# Side-chain swaps in a minibinder against a TnsA domain protein

The target is TnsA endonuclease N-terminal domain-containing protein.

Target sequence: MVKPSERGNYEHPKKSPFSLERYDSGWEKEYMEQLDEDPNVAKWTKNHNIRIPFVDDAGYRKNFEPDFLIEKTDGTKEIHEVKGGHLMNRDTELKMKAGQLFCEARKMKFRLITK

Starting binder sequence: MEELREKLKELLKKQGLSEEKAERFADTMMEAVEKAIKEGVITEEELRKNLKEIKKKALPFVLSPNEVIMAFQVGDKPITNEVIEEKGKVRVRQ

This is the structural model for those sequences.
């Protein structure tokens, strides 16, 4: 089922360095709740200012800011993207490949979380 | 101030930086904090009152051997420090 677009503030996150975290969709809000409940997650944030360079489908160099920066309880770091399945297009594929390369260069994991 | 600097250094070492690099990056992060105090963005009292929460919640992130992000909050004010090393010099990026 496709959730409508929903923006807001997730207040009092249990595992964020910040007192509130902004979400851009109901998918992200649900994921924030899941991250706060996941015993393998130590900390997470969307407010990290990471910019990942990529080349879009038209050939222009751009940057995107990934969704979630996550620190696991074992100390490892991951970047998670939350996307609805109907939003997978060519630009999204290019971003995901760039995200994977970014993480591989840093011995991190990149995960696409589809809803 | 010194307590925060030592905590930032500790977090960076846990992320794999050498003692020497962690010290240089932590010093540079503290310069950014001191500048924020001089500019009135935060106060020394706010920093002191929130130190325990900062020490508990700060999120260090080493992007590469020469690029570090540290995220923490002072009261209601989010602070994300991006510190880079280029040609042997460590500085805060925007």
């Amino acid at each position: 089922m496709v959730k409508p677009s929903e923006r807001g503030n997730y207040e009092h996150p249990k595992k964020s360095p910040f007192s509130l975290e902004r979400y851009d969709s109901g998918w992200e809000k649900e994921y924030m709740e899941q991250l706060d409940e996941d015993p393998n997650v130590a900390k997470w944030t969307k407010n990290h200012n990471i910019r990942i360079p990529f080349v879009d489908d038209a050939g222009y160099r751009k940057n995107f800011e990934p969704d979630f920066l996550i620190e696991k309880t074992d100390g490892t770091k991951e970047i998670h993207e939350v996307k609805g399945g109907h939003l997978m297009n060519r630009d999204t594929e290019l971003k995901m490949k760039a995200g994977q390369l970014f993480c591989e260069a840093r011995k991190m994991k990149f995960r696409l979380i589809t809803k | 101030m010194e307590e925060l600097r030592e905590k930032l250094k500790e977090l960076l070492k846990k992320q794999g930086l050498s003692e020497e690099k962690a010290e240089r990056f932590a010093d540079t992060m503290m310069e950014a904090v001191e500048k924020a105090i001089k500019e009135g963005v935060i106060t020394e009292e706010e920093l002191r009152k929130n130190l325990k929460e900062i020490k508990k919640k700060a999120l260090p992130f080493v992007l590469s051997p020469n690029e570090v992000i540290m995220a923490f909050q002072v009261g209601d004010k989010p602070i994300t420090n991006e510190v880079i090393e280029e040609k042997g010099k460590v500085r805060v990026r925007q």

All structures here are predicted, and each effect is judged by a computed interface score, with nothing measured in a lab.

## Ile69→Met

Binder Ile69, on strand 2, rests against target Ile50. How does methionine fare there?

Result: The variant is far inferior by the score, so the starting design remains the running best. It cannot be placed reliably on the target. Flexible methionine may lack the shape that branched isoleucine supplies.

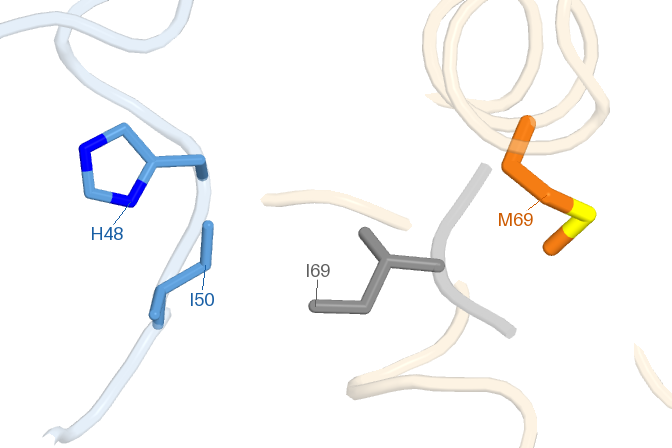
Ile69→Met, overlaid on the earlier pose near target His48 and Ile50, with the old side chain gray, the new one orange and target residues blue. Only one of the repeated predictions is pictured each time, with dashes for its possible hydrogen bonds; the description keeps to bonds found in a majority of the models.

## Gln73→Arg

On strand 2, binder Gln73 touches target Phe18 and Ser19, hydrogen-bonding to the serine's backbone and side chain. What does arginine do?

Result: Superior by the score, this variant becomes the running best. Arg73 gives up those bonds but lies along target Pro17, Phe18 and Ser19. New hydrogen bonds elsewhere, including one from binder Asp76 to target Ser19, may contribute.

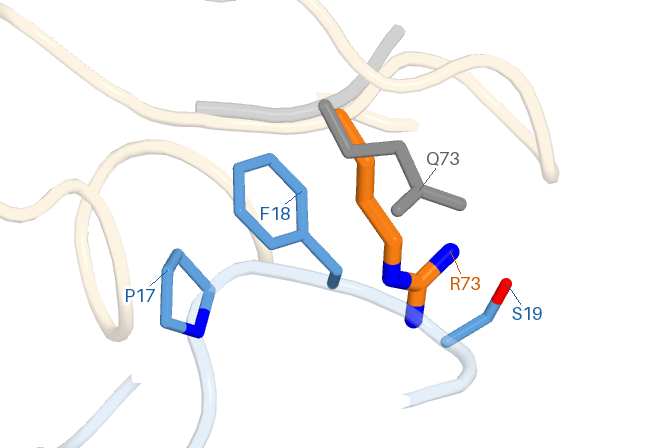
Gln73→Arg beside target Pro17, Phe18 and Ser19.

## Arg73→Gln/Thr80→Val

Binder Arg73 covers target Pro17 to Ser19, while Thr80, on strand 3, grazes target Phe18, Asn47 and Asn49. What follows from restoring glutamine and introducing valine?

Result: The pair is superior by the score and is carried forward. The binder shifts, Gln73 regains its hydrogen bonds, and Val80 nestles against target Phe18, Asn47, His48 and Asn49. Only Val80 now differs from the start, so it accounts for the gain over that design, probably because a methyl packs better here than threonine's hydroxyl.

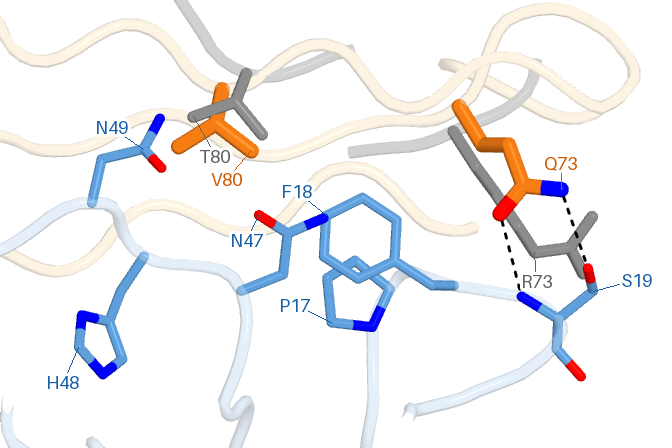
Arg73→Gln/Thr80→Val with target Pro17 to Ser19 and Asn47 to Asn49.

## Ile69→Val

Binder Ile69 now contacts target His48 and Ile50. Does shortening it by one carbon matter?

Result: By the score, valine is inferior, and isoleucine stays. Val69 reaches both partners, but binder Leu63 loses target Leu69. The smaller side chain may fill this hydrophobic patch less completely.

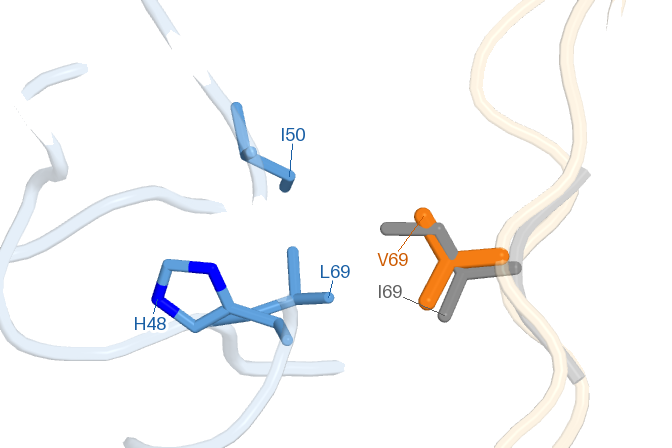
Ile69→Val near target His48, Ile50 and Leu69.

## Lys57→Trp/Ile69→Leu

Binder Lys57, in helix 3, brushes target Ser16 to Phe18, and binder Ile69 meets target His48 and Ile50. How do tryptophan and leucine compare?

Result: This variant is dropped as far inferior by the score. Trp57 leans on target Lys43, while binder Leu69 keeps target His48 but misses Ile50. Binder Phe61 also loses target Trp44 and Thr45. Either the added bulk or the altered branching could be responsible.

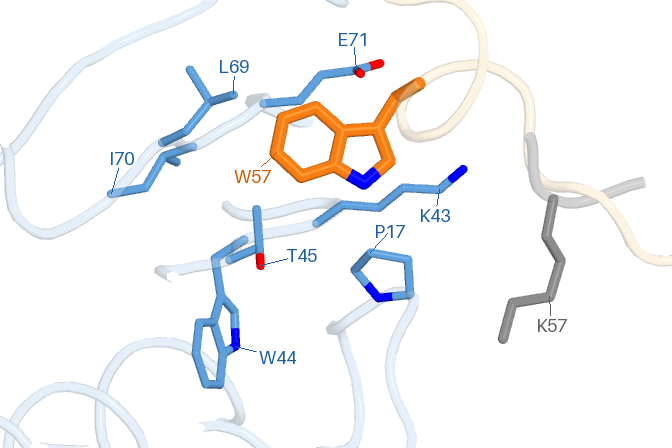
Lys57→Trp near target Pro17, Lys43 and Trp44, with the old binder overlaid on the new pose.

## Leu11→Lys

Binder Leu11, in helix 1, has no lasting contact with the target. What happens with lysine?

Result: The swap proves inferior by the score and is set aside. Lys11 finds no steady partner either, yet binder Pro60 and Phe61 lose contacts with target Lys43. No direct contact explains this; a charge may disturb the binder's own packing.

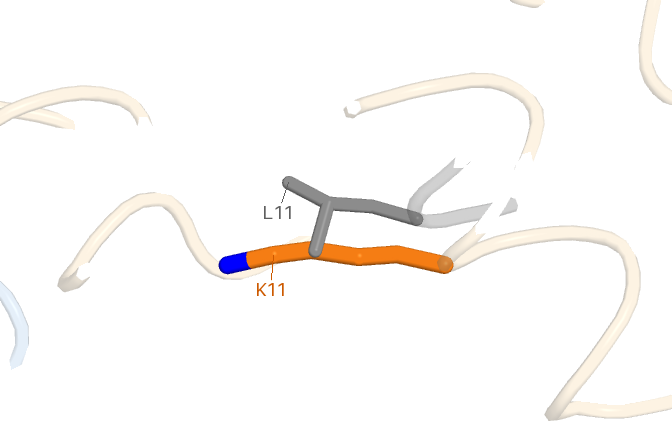
Leu11→Lys, with no target residue near enough to draw.

## Gln15→Glu

From helix 1, binder Gln15 lightly touches target Lys43, Glu71 and Lys77. What does a negative charge do here?

Result: The variant is about level by the score, so Gln15 stays. Glu15 forms a salt bridge with target Lys77 but sits near target Glu71, and attraction and repulsion plausibly cancel.

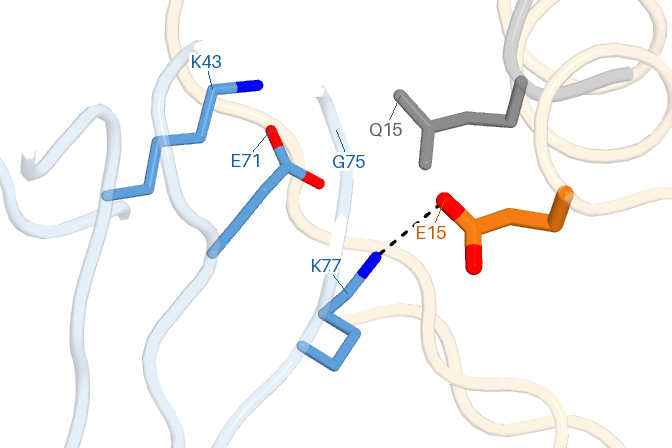
Gln15→Glu among target Lys43, Glu71 and Lys77.

## Ser64→Glu/Ile69→Thr

Binder Ser64, on strand 1, just reaches target Arg106, and binder Ile69 lies against target His48 and Ile50. How do glutamate and threonine fare together?

Result: They are inferior by the score, and neither is kept. The binder shifts and Glu64 forms a salt bridge with target Arg106, but Thr69 holds no steady contact. Lost hydrophobic packing may outweigh the new charge pair, though neither swap is tested alone.

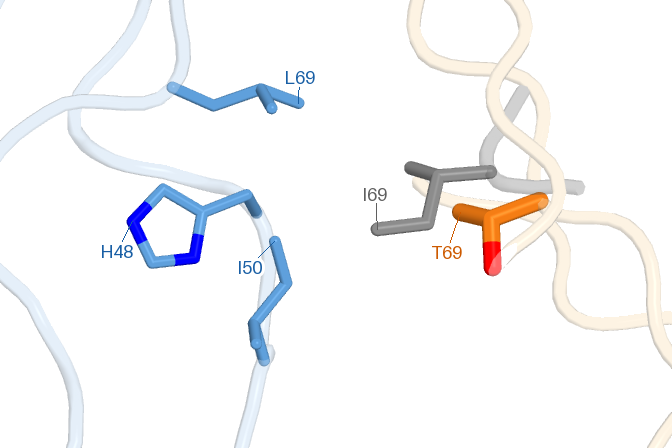
Ile69→Thr near target His48, Ile50 and Leu69.

## Phe61→Met

Binder Phe61, on strand 1, presses against target Lys43, Trp44, Thr45 and Leu69. What is the effect of methionine?

Result: Phe61 stays, since the variant is inferior by the score. Met61 keeps target Leu69 but trades the other partners for Glu71 and Lys77, and binder Pro60 loses its backbone hydrogen bond to target Lys43. A flat ring probably suits these target strands better.

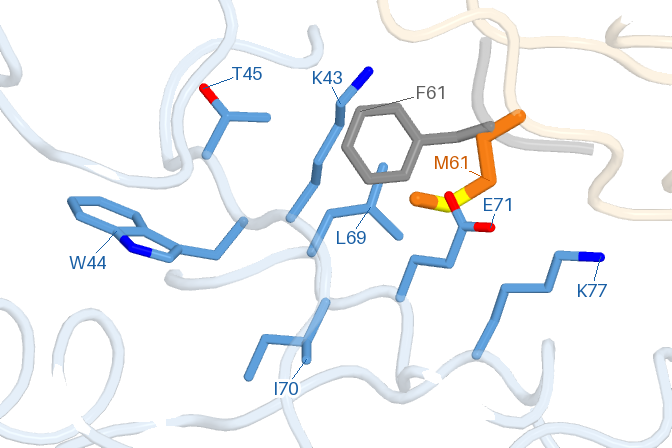
Phe61→Met with target Lys43 to Thr45, Leu69, Glu71 and Lys77.

## Val80→Leu

Binder Val80 sits against target Phe18 and Asn47 to Asn49. How does the longer leucine compare?

Result: The score is essentially unchanged, and Val80 is retained. Leu80 touches only target His48, but the binder moves and makes new hydrogen bonds to target Lys43 and Lys77, which may offset the lost contacts.

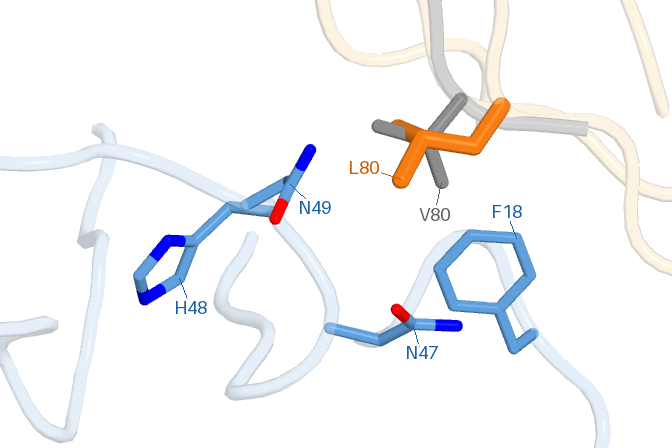
Val80→Leu beside target Phe18, Asn47, His48 and Asn49.

## Leu59→Phe

On strand 1, binder Leu59 contacts target Ser16, Pro17 and Lys43. What does an aromatic ring do there?

Result: The ring is inferior by the score and is not adopted. Phe59 retains only target Lys43, suggesting that a rigid ring fits poorly along the target loop carrying Ser16 and Pro17.

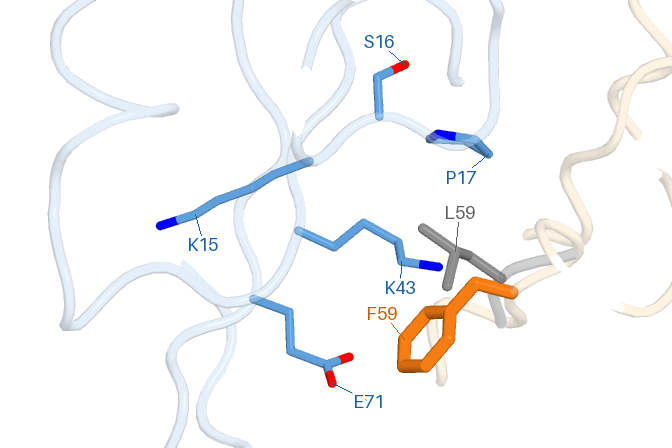
Leu59→Phe near target Ser16, Pro17 and Lys43.

## Leu59→Lys

Binder Leu59 again starts against target Ser16, Pro17 and Lys43. What does lysine do there?

Result: This variant is superior by the score and takes over as the running best. Lys59 keeps those partners and adds target Lys15, while binder Gln15 gains a hydrogen bond to target Glu71. Lysine's long, flexible stem probably follows the loop well, despite the positive charges nearby.

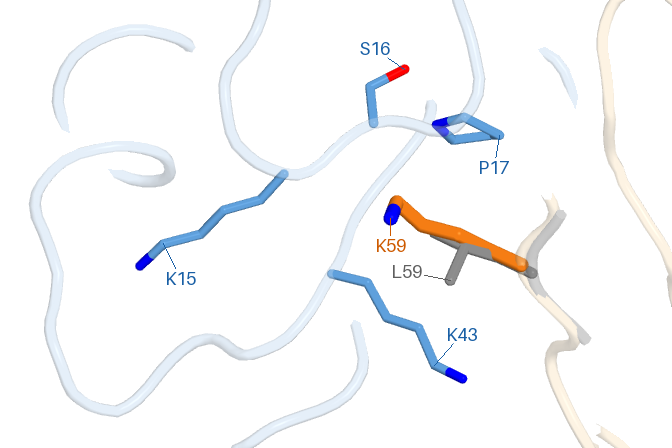
Leu59→Lys near target Lys15, Ser16, Pro17 and Lys43.

## Lys57→Tyr/Gln73→Asp

Binder Lys57 skims target Ser16 to Ser19, while binder Gln73 touches target Phe18 and hydrogen-bonds to Ser19. What comes of tyrosine and aspartate?

Result: Inferior by the score, the pair is discarded. Asp73 preserves glutamine's contacts and Tyr57 only grazes target Pro17. Binder Gln15 loses its bond to target Glu71, and binder Lys59 loses target Lys15. These indirect losses may matter, but cannot be assigned to either swap.

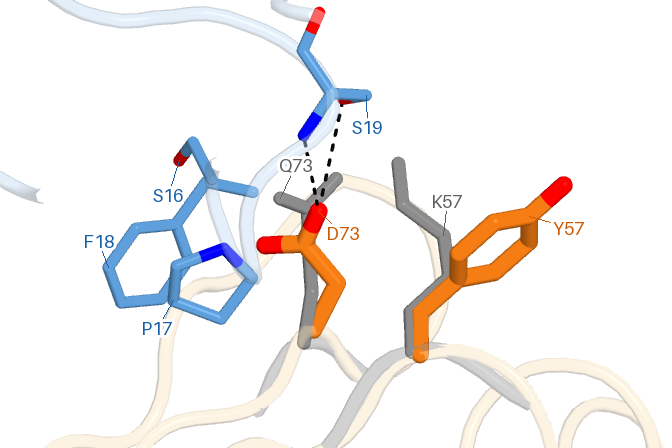
Lys57→Tyr/Gln73→Asp along target Ser16 to Ser19.

## Lys59→Asn/Val62→Glu

Binder Lys59 spans target Lys15 to Pro17 and Lys43; Val62, on the same binder strand, has faint contact with target Lys77. How do asparagine and glutamate perform?

Result: The variant is far inferior by the score, leaving the running best in place. No dependable placement emerges, so contacts offer no explanation. Asparagine may be too short for the loop, or glutamate may unsettle the strand.

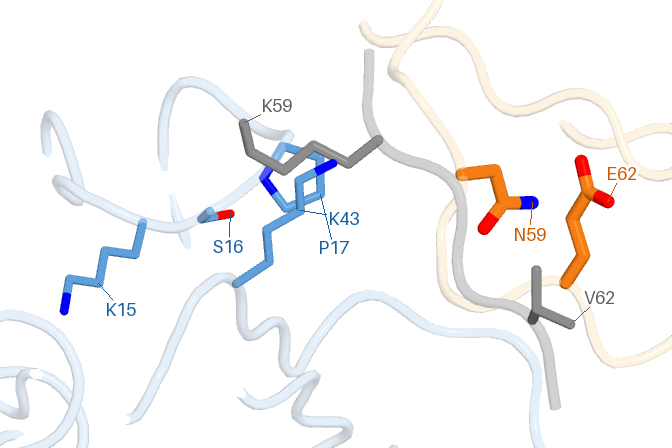
Lys59→Asn/Val62→Glu with target Lys15, Ser16, Pro17 and Lys43.

## Lys57→Gln

Binder Lys57 makes glancing contact with target Ser16 to Ser19. What happens with neutral glutamine?

Result: By the score this swap is far inferior, and Lys57 remains. Gln57 brushes target Pro17, binder Lys59 loses target Lys15, and binder Phe61 exchanges target Trp44 for Glu71. Such modest changes hardly explain so large a drop; lysine's charge or length may matter indirectly.

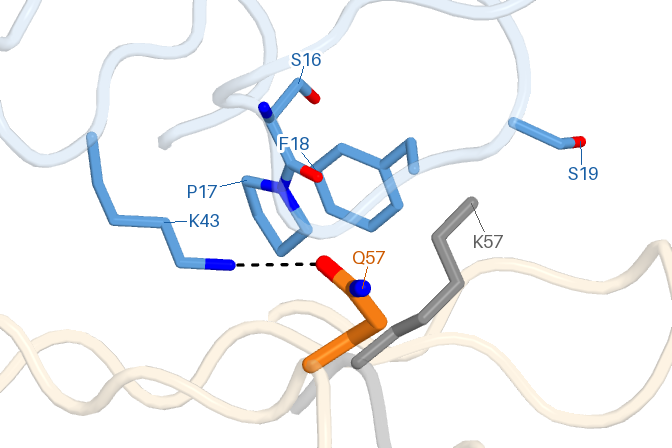
Lys57→Gln near target Ser16 to Ser19 and Lys43.

## Leu63→Ile

Binder Leu63, on strand 1, lies among target Ile50, Leu69 and Met108. Does moving its branch point matter?

Result: The two designs are comparable by the score, and Leu63 stays. Ile63 keeps only target Met108, while binder Ser64 settles against target Arg106, perhaps compensating.

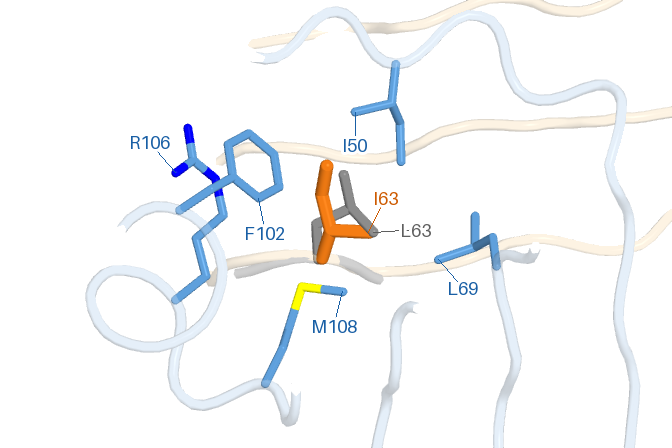
Leu63→Ile with target Ile50, Leu69, Arg106 and Met108.

## Gln15→Lys

Binder Gln15 now hydrogen-bonds to target Glu71. What does a positive charge do here?

Result: Lysine comes out inferior by the score and is not kept. It forms a salt bridge with target Glu71 but approaches target Lys43, and binder Lys59 loses the target's Lys15. As with glutamate, repulsion on this mixed-charge surface may counter the bridge.

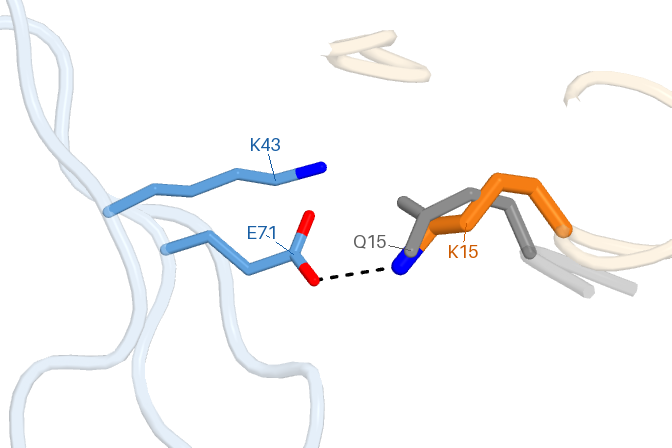
Gln15→Lys beside target Lys43 and Glu71.

## Leu59→Lys/Thr80→Val in the whole complex

The overall best design carries Leu59→Lys/Thr80→Val. It is far superior to the start by the score, and its interface is predicted with confidence.

Final binder sequence: MEELREKLKELLKKQGLSEEKAERFADTMMEAVEKAIKEGVITEEELRKNLKEIKKKAKPFVLSPNEVIMAFQVGDKPIVNEVIEEKGKVRVRQ

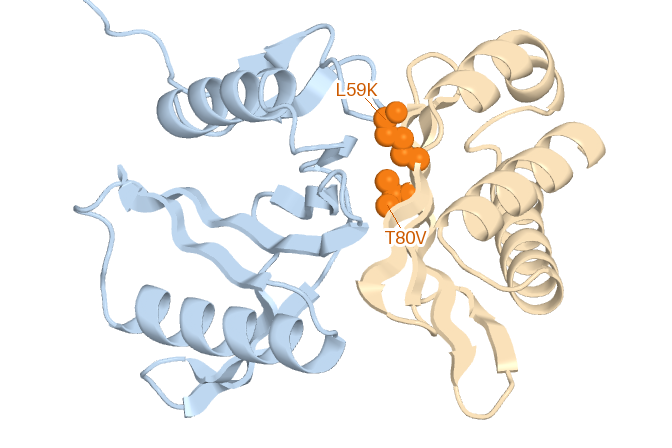
The final complex, with the target pale blue, the binder pale orange and the side chains from Leu59→Lys/Thr80→Val as orange spheres.

## What this target wants from a binder

The predictions favor an interface carried by the binder's strands. On strand 1, they favor a long, flexible Lys59 along target Lys15 to Pro17 and an aromatic Phe61 over target Lys43 to Thr45, with the Pro60 backbone between them bonding to target Lys43. Binder position 63 accepts leucine or isoleucine near target Met108.

On strand 2, binder position 69 prefers isoleucine against target His48 and Ile50: every variant replacing it is inferior by the score. Binder Gln73 hydrogen-bonds to target Ser19, although arginine is superior when position 80 is threonine. On strand 3, position 80 favors nonpolar valine, or about equally leucine, beside target His48.

In the binder's helices, the predictions favor keeping Leu11, Lys57 and a neutral Gln15, though glutamate is tolerated at 15. They argue against phenylalanine at 59, against relying on a salt bridge with a like charge next door, and against assuming that a residue with little target contact is free to change.